Scientist: The target is a thioesterase domain-containing protein from Sphingomonadales: MFDSRLEITAPGRARIVFHTGEKFHHAAGATHGTLYFKMLDDAAFYAANSLVSDRFLLTTGFNLHFTKPVRTGRVIAEGQWISGKRRIFVAEAHLVDEEGEEIGRGTGTFMRSHIALSGLDGYRQPE

The starting design is a 90-residue minibinder: SLNMTEEELAEELRRLARKMVKVFEKNGFKVLSYSVDVDFGANSVSVTFEFVDTEDPDDTDVYVATVSASADYADVLLAYVKEFADLADQ

Predicted structure:
């Protein structure tokens, strides 16, 4: 039913593929919005985090825009690192449907935390 | 669906923002100010932090981070802010 995959496609770039089904469509509105927001944040996060291997990044800000209605089918988030200092980073992501039309985008600001990524057992790439 | 008035949402976001300030501080940042803007008529909801890095002596910039969405997605934004605010309790 779910087919979700994270890939680091290049340094500073990430891609998340997710399949939405009828169950998610029936809970459309807020539930789909939360999923898509998470996909955008995760894609931007992992794009930035691919350049920072030993620390957990925290989202400190995120500007969200949805440009088209929620759809069923395959959804792809593409994230890209934009800029950064030693401890503060900016990355962006967009979300496209299986026809290649953009359905959302966002820009995230991330801070380097004192929590080490290797110290969080449950924190890893989505399957 | 969000069952809150504009005033109720703003007050809850201010409460959560105070917790997020603790998260910034635990991670070596100092929040100089924060603000919450909830305006359903203008179709916008946002929480903004102005902050500095206290651990990098070569970085003297003041940063602005905003969590924002259209009012139609206020419930999504609120859930997102709650997740980050909960890190204050760790």
């Amino acid at each position: 039913m779910f087919d979700s995959r994270l890939e680091i496609t290049a340094p500073g770039r990430a891609r998340i593929v997710f399949h939405t089904g009828e169950k998610f469509h029936h809970a459309a509105g807020a539930t789909h919005g939360t999923l898509y927001f998470k996909m955008l944040d995760d894609a931007a996060f992992y794009a930035a985090n691919s350049l920072v291997s030993d620390r957990f990044l925290l989202t400190t800000g995120f500007n969200l825009h949805f440009t088209k209605p929620v759809r069923t089918g395959r959804v792809i988030a593409e994230g890209q690192w934009i800029s950064g200092k030693r401890r503060i980073f900016v990355a962006e992501a967009h979300l496209v449907d299986e026809e290649g039309e953009e359905i959302g985008r966002g820009t995230g600001t991330f801070m380097r935390s004192h929590i080490a990524l290797s110290g969080l057992d449950g924190y890893r790439q989505p399957e | 669906s969000l069952n809150m008035t504009e005033e109720e949402l703003a007050e809850e976001l201010r409460r959560l923002a105070r917790k997020m300030v603790k998260v910034f501080e635990k991670n070596g940042f100092k929040v100089l100010s924060y603000s919450v803007d909830v305006d359903f008529g203008a179709n916008s909801v946002s929480v903004t932090f102005e902050f500095v890095d206290t651990e990098d002596p070569d970085d003297t910039d003041v940063y602005v981070a905003t969590v924002s969405a259209s009012a139609d997605y206020a419930d999504v934004l609120l859930a997102y802010v709650k997740e980050f605010a909960d890190l204050a309790d760790q």

Where do they meet?

Colleague: The binder's third strand pairs with the target's strand at F62 and L64. Its second helix lies against target G33, T34 and F37, while its first helix and an acidic loop reach toward target R87 and H114. All structures and binding effects here are computed, not measured, and may be mistaken.

Scientist: What is the verdict on binder edits F24->Y, V67->W and Y73->M: tighter, looser or the same?

Colleague: Much tighter, by prediction, so this design becomes the incumbent. On the third strand, valine touches only target G61, whereas tryptophan covers T59 through G61 and hydrogen-bonds to the T60 backbone. Glycine's lack of a side chain plausibly leaves room for the ring. Loop residue M73 adds target L64 to its F66 contact, and Y24 in the first helix keeps phenylalanine's packing. No edit can be credited alone.

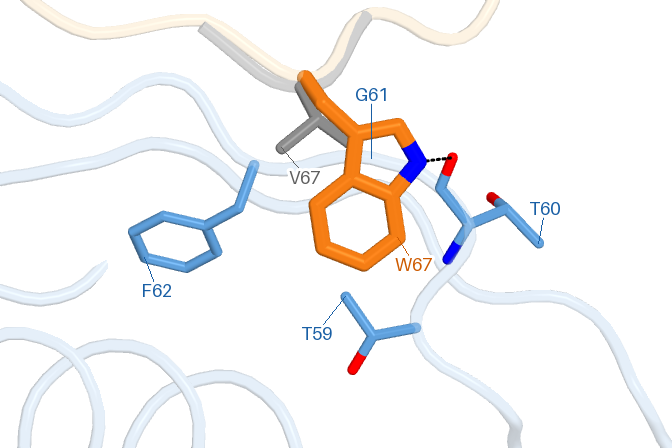
V67->W beside target T59 to F62, with the old side chain gray, the new one orange and target residues blue. Here and below, any dashes link polar atoms that lie close in one sampled model; the discussion ignores those that don't recur across predictions.

Scientist: With K26->T, V76->I and L77->Y, is binding stronger or weaker?

Colleague: Far weaker in the model, so the incumbent stays. T26 gains packing on target I115. In the second helix, I76 meets the same target residues as valine, and Y77, like leucine, only grazes F37. Extra bulk may crowd the helices, but the contacts don't settle it.

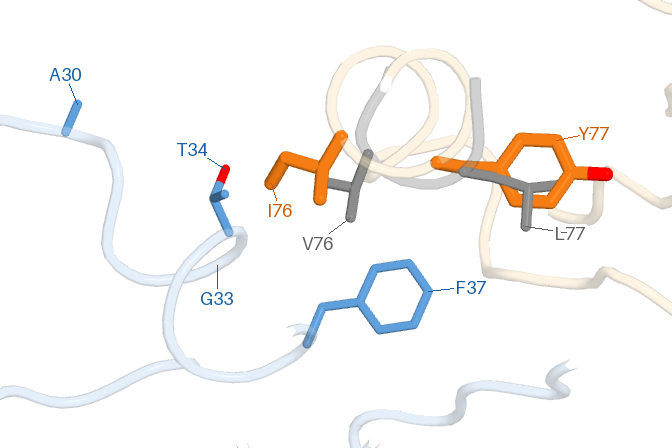
V76->I and L77->Y with target A30, G33, T34 and F37.

Scientist: Which way does binding move with D53->S, A65->S and D75->Q?

Colleague: Sharply downward, as predicted against the incumbent, which stays. On the second strand, S53 trades a salt bridge with target R87 for a hydrogen bond. On the third, S65 hydrogen-bonds to target T60 and T109, where alanine simply packs. Position 75 skims target A30 either way. The new bonds may not repay the lost charge pair.

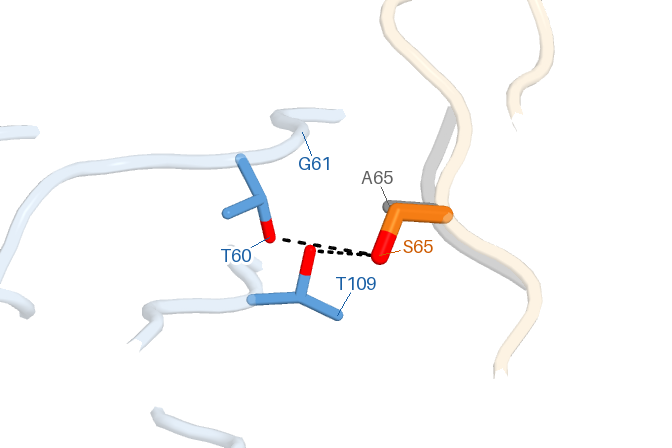
A65->S with target T60, G61 and T109.

Scientist: Suppose I say F51->Q, E55->N and S68->K impair recognition. True?

Colleague: True, recognition is predicted to suffer, and the edits are dropped. Q51 loses the ring's hydrophobic contact with target I88. N55 loses the salt bridge to target R87 and the hydrogen bond to H114. K68 keeps the strand pairing but not serine's hydrogen bond to target N63. Any could contribute.

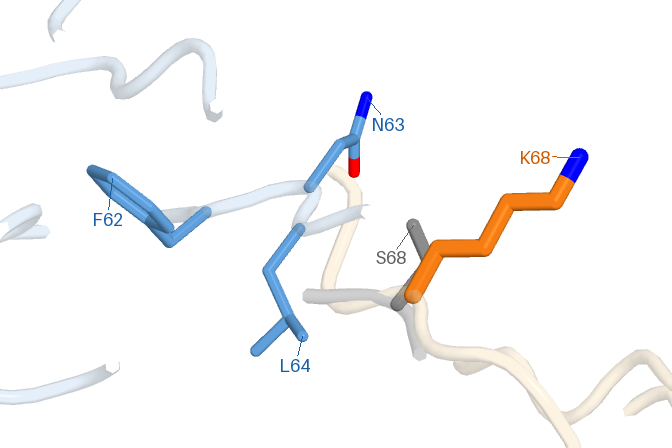
S68->K with target F62, N63 and L64.

Scientist: Your verdict on Y63->F, W67->F and V76->L?

Colleague: Predicted binding is much looser, so none is kept. F63 still rests on target I88. F67 covers the same stretch as tryptophan but has no ring NH to offer the target's T60 backbone. L76 loses valine's contact with target F37. Those two losses are the likely suspects.

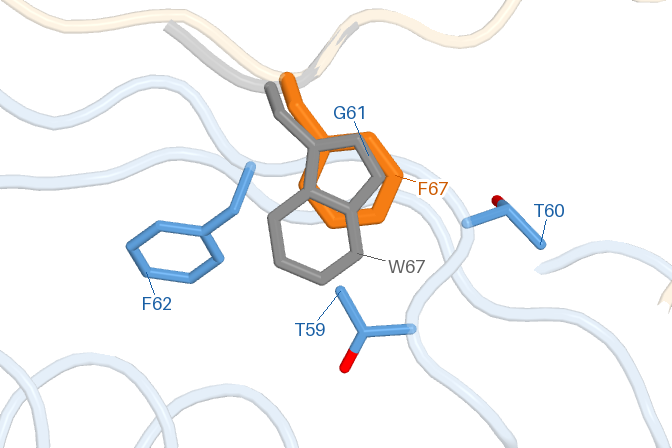
W67->F with target T59 to F62.

Scientist: Stronger or weaker with F51->Y and A65->E?

Colleague: Much weaker, the model says, and the incumbent holds. Y51 still packs on target I88. E65 hydrogen-bonds to target T109 but gives up alanine's packing on T60. Burying a charge between the strands could be costly, though this pair doesn't isolate it.

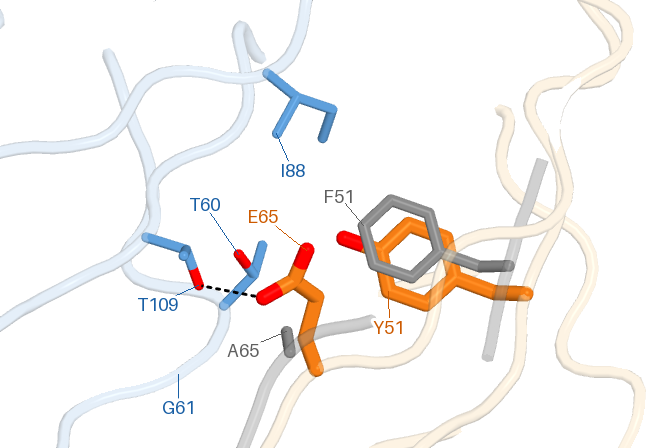
A65->E and F51->Y with target T60, G61, I88 and T109.

Scientist: Where does T66->V take binding?

Colleague: Steeply downward in the prediction, so threonine stays. The backbone pairing with target F62 survives, but neighboring binder A65 loses its packing on target T60. Swapping a hydroxyl for a methyl may shift the strand, although the contacts hardly explain so large a drop.

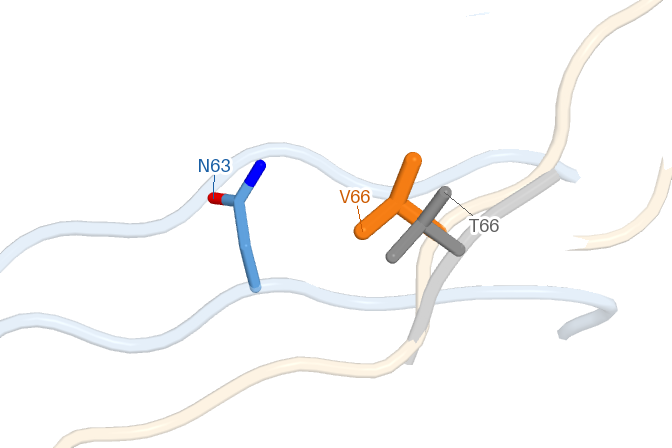
T66->V beside target N63.

Scientist: A65->L and L77->D would impair recognition. Is that so?

Colleague: Yes, severely by prediction, and both are discarded. The model cannot place this binder with confidence, so there are no new contacts to read. Leucine may overfill the spot where alanine meets target T60 and T109, or aspartate may be unwelcome near the ring of target F37.

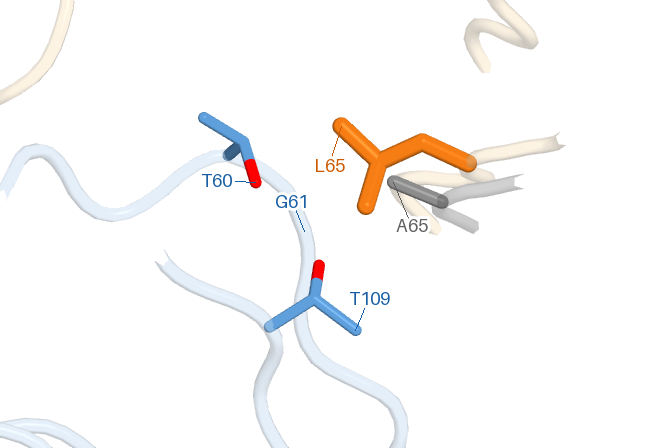
A65->L with target T60, G61 and T109.

Scientist: Tighter, looser or the same with E50->V?

Colleague: Tighter, as computed, and this becomes the incumbent. Neither residue makes a lasting target contact, so the interface doesn't explain it. Valine favors strands and may steady the binder's second strand.

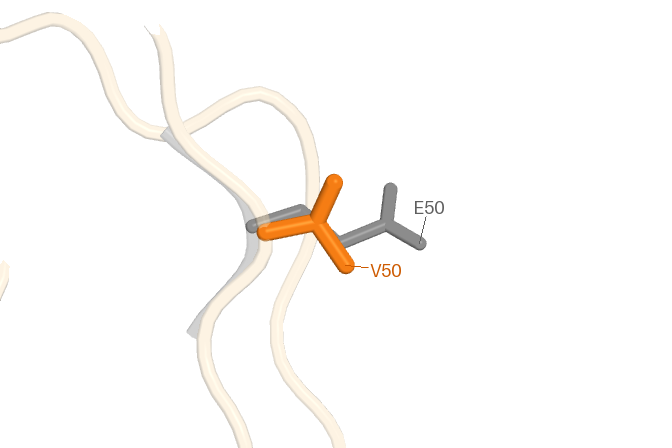
E50->V, with no target residue close enough to draw.

Scientist: Which word fits V76->N, stronger or weaker?

Colleague: Weaker, by a large predicted margin, so valine remains. Asparagine gains a hydrogen bond to target T34 but loses F37, and binder A69 comes off target L64. This patch seems to prefer a compact nonpolar side chain.

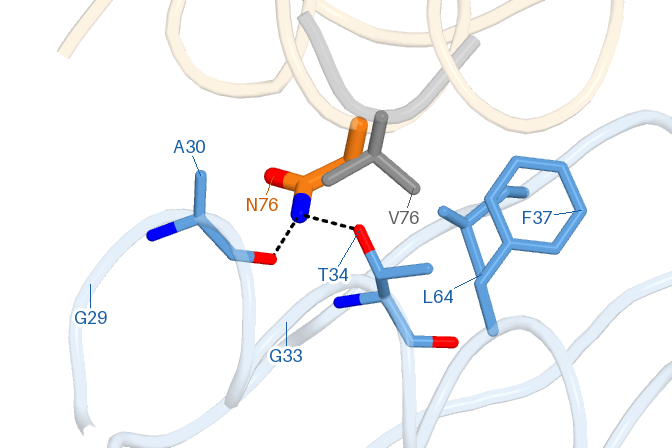
V76->N with target G33, T34, F37 and L64.

Scientist: Which direction for V76->H and Y80->I?

Colleague: Far downward in the model, leaving the incumbent in place. H76 hydrogen-bonds to target T34 and the A30 backbone, yet also loses F37. One helical turn along, I80 keeps F37 but drops tyrosine's packing and hydrogen bond at target K38. Blame can't be divided, though the result fits a preference for valine at 76.

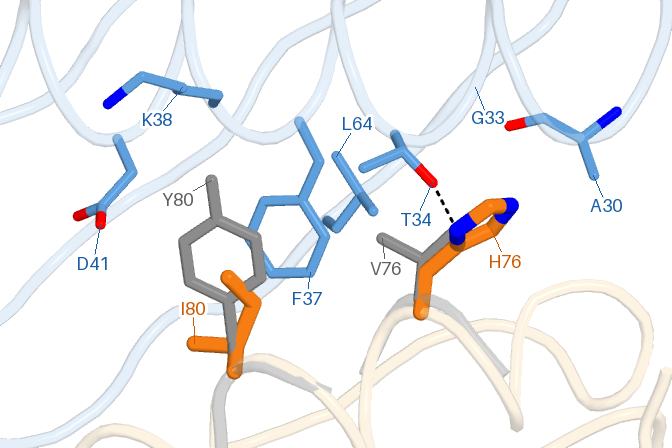
V76->H and Y80->I with target A30, T34, F37 and K38.

Scientist: A79->P and Y80->A would harm recognition. True?

Colleague: Not true; predicted recognition improves, giving a new incumbent. Position 79 stays clear of the target. A80 keeps target F37 while losing K38, and binder L77 now packs on F37. A smaller side chain, or a bend from proline, might let the helix settle differently, but the two aren't separated.

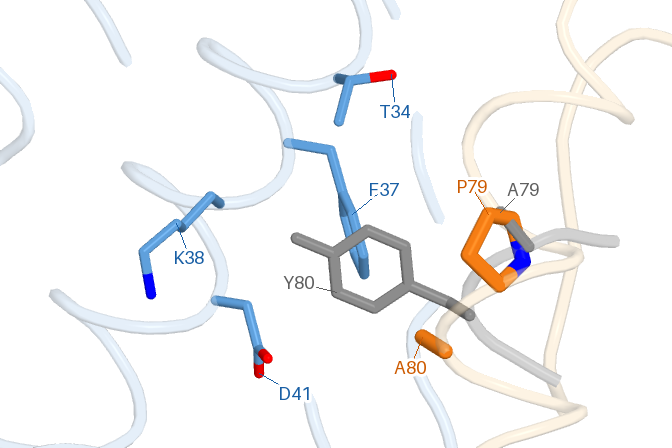
Y80->A and A79->P with target T34, F37, K38 and D41.

Scientist: What is the verdict on F40->Y?

Colleague: About the same predicted binding, so it isn't adopted. This binder loop position has no persistent target contact with either ring, which may be why the hydroxyl matters little.

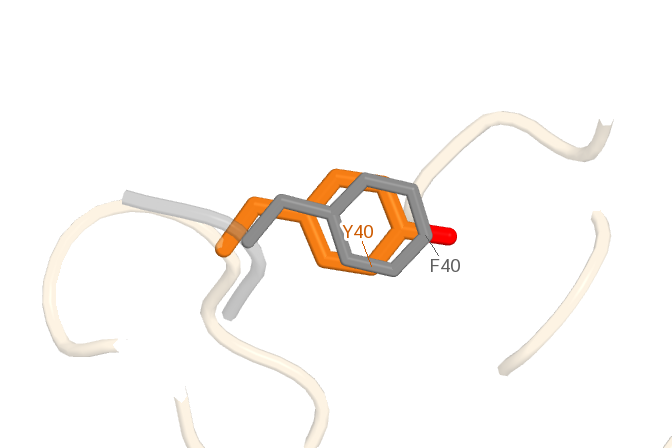
F40->Y, with no target residue within drawing range.

Scientist: Stronger or weaker with S1->G and L13->F?

Colleague: Neither; the predictions are about equal, and the incumbent stays. The binder's N-terminus and this first-helix position make no stable contact with the target, before or after.

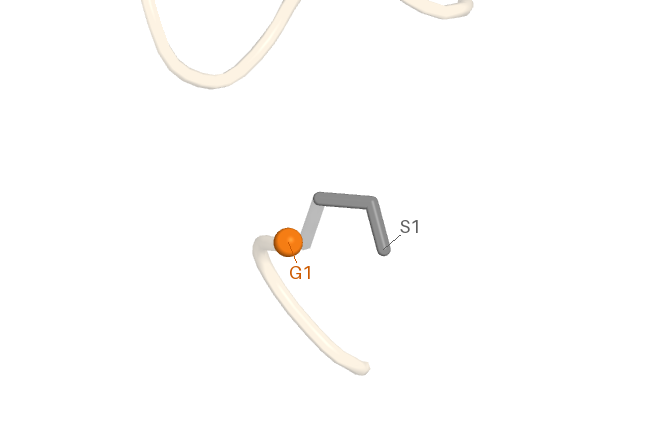
S1->G, with no target residue near enough to show.

Scientist: How does binding move with Y24->S and E83->I?

Colleague: Downward, by prediction, so neither is kept. In the incumbent, Y24 hydrogen-bonds to the target's T60 backbone, whereas serine just brushes M111. In the second helix, I83 packs on target Y123, which glutamate scarcely reaches. That gain may not offset the shorter reach at 24.

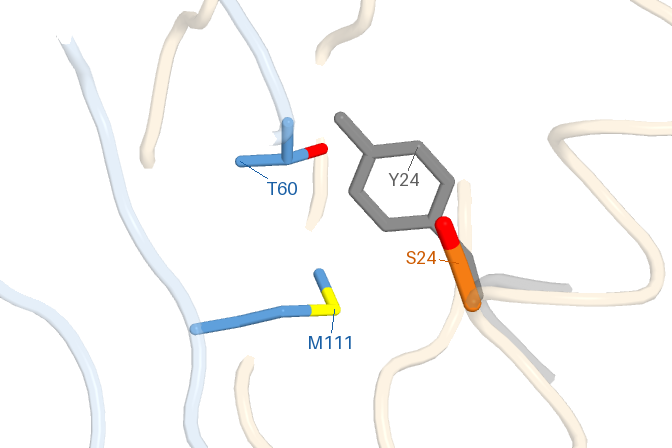
Y24->S with target T60 and M111.

Scientist: E55->K and L77->H would impair recognition. True?

Colleague: True, the predicted loss is large, and both are dropped. K55 puts a positive charge beside target R87, losing that salt bridge and the hydrogen bond to H114. H77 gives up leucine's packing on target F37. Both plausibly hurt.

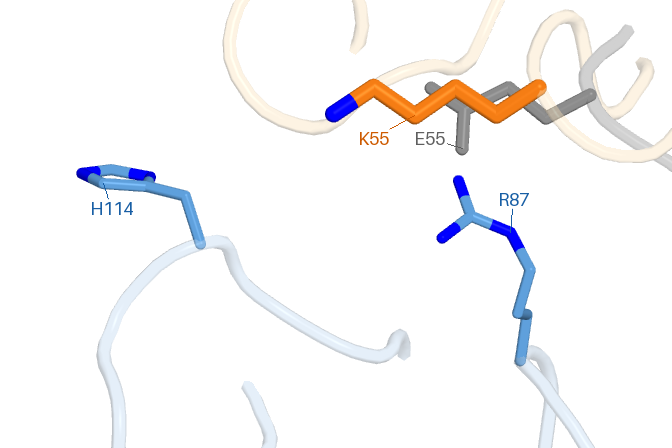
E55->K with target R87 and H114.

Scientist: Which design comes out best overall?

Colleague: The one carrying F24->Y, E50->V, V67->W, Y73->M, A79->P and Y80->A. It is predicted to bind far better than the start, with a confidently modelled interface.

Its sequence is: SLNMTEEELAEELRRLARKMVKVYEKNGFKVLSYSVDVDFGANSVSVTFVFVDTEDPDDTDVYVATWSASADMADVLLPAVKEFADLADQ

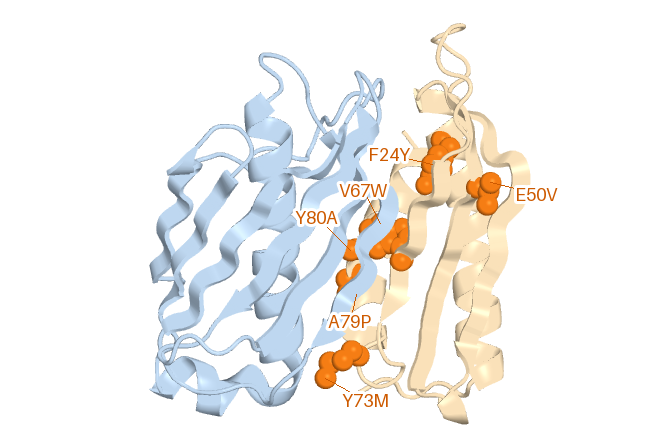
The whole final complex, with the target pale blue, the binder pale orange and side chains changed from the start as orange spheres.

Scientist: So what does this target want from a binder?

Colleague: The predictions favor a strand paired with target F62 and L64, carrying alanine at 65, threonine at 66, tryptophan at 67 and serine at 68, with binder Y24 also reaching the target's T60 backbone. Around target F37 they favor modest nonpolar side chains: the binder's V76, L77 and A80. Binder M73 covers target F66, the aromatics at 29, 51 and 63 cover target I88, and the acids at 53, 55 and 56 meet target R87 and R86. Away from the interface, valine is favored at 50.

They argue against larger or polar residues at 65 and 76, removing the acids facing R87, and trading nonpolar packing for hydrogen bonds. Most of these lessons come from combined edits; only those at 50, 66 and 76 have a single edit behind them.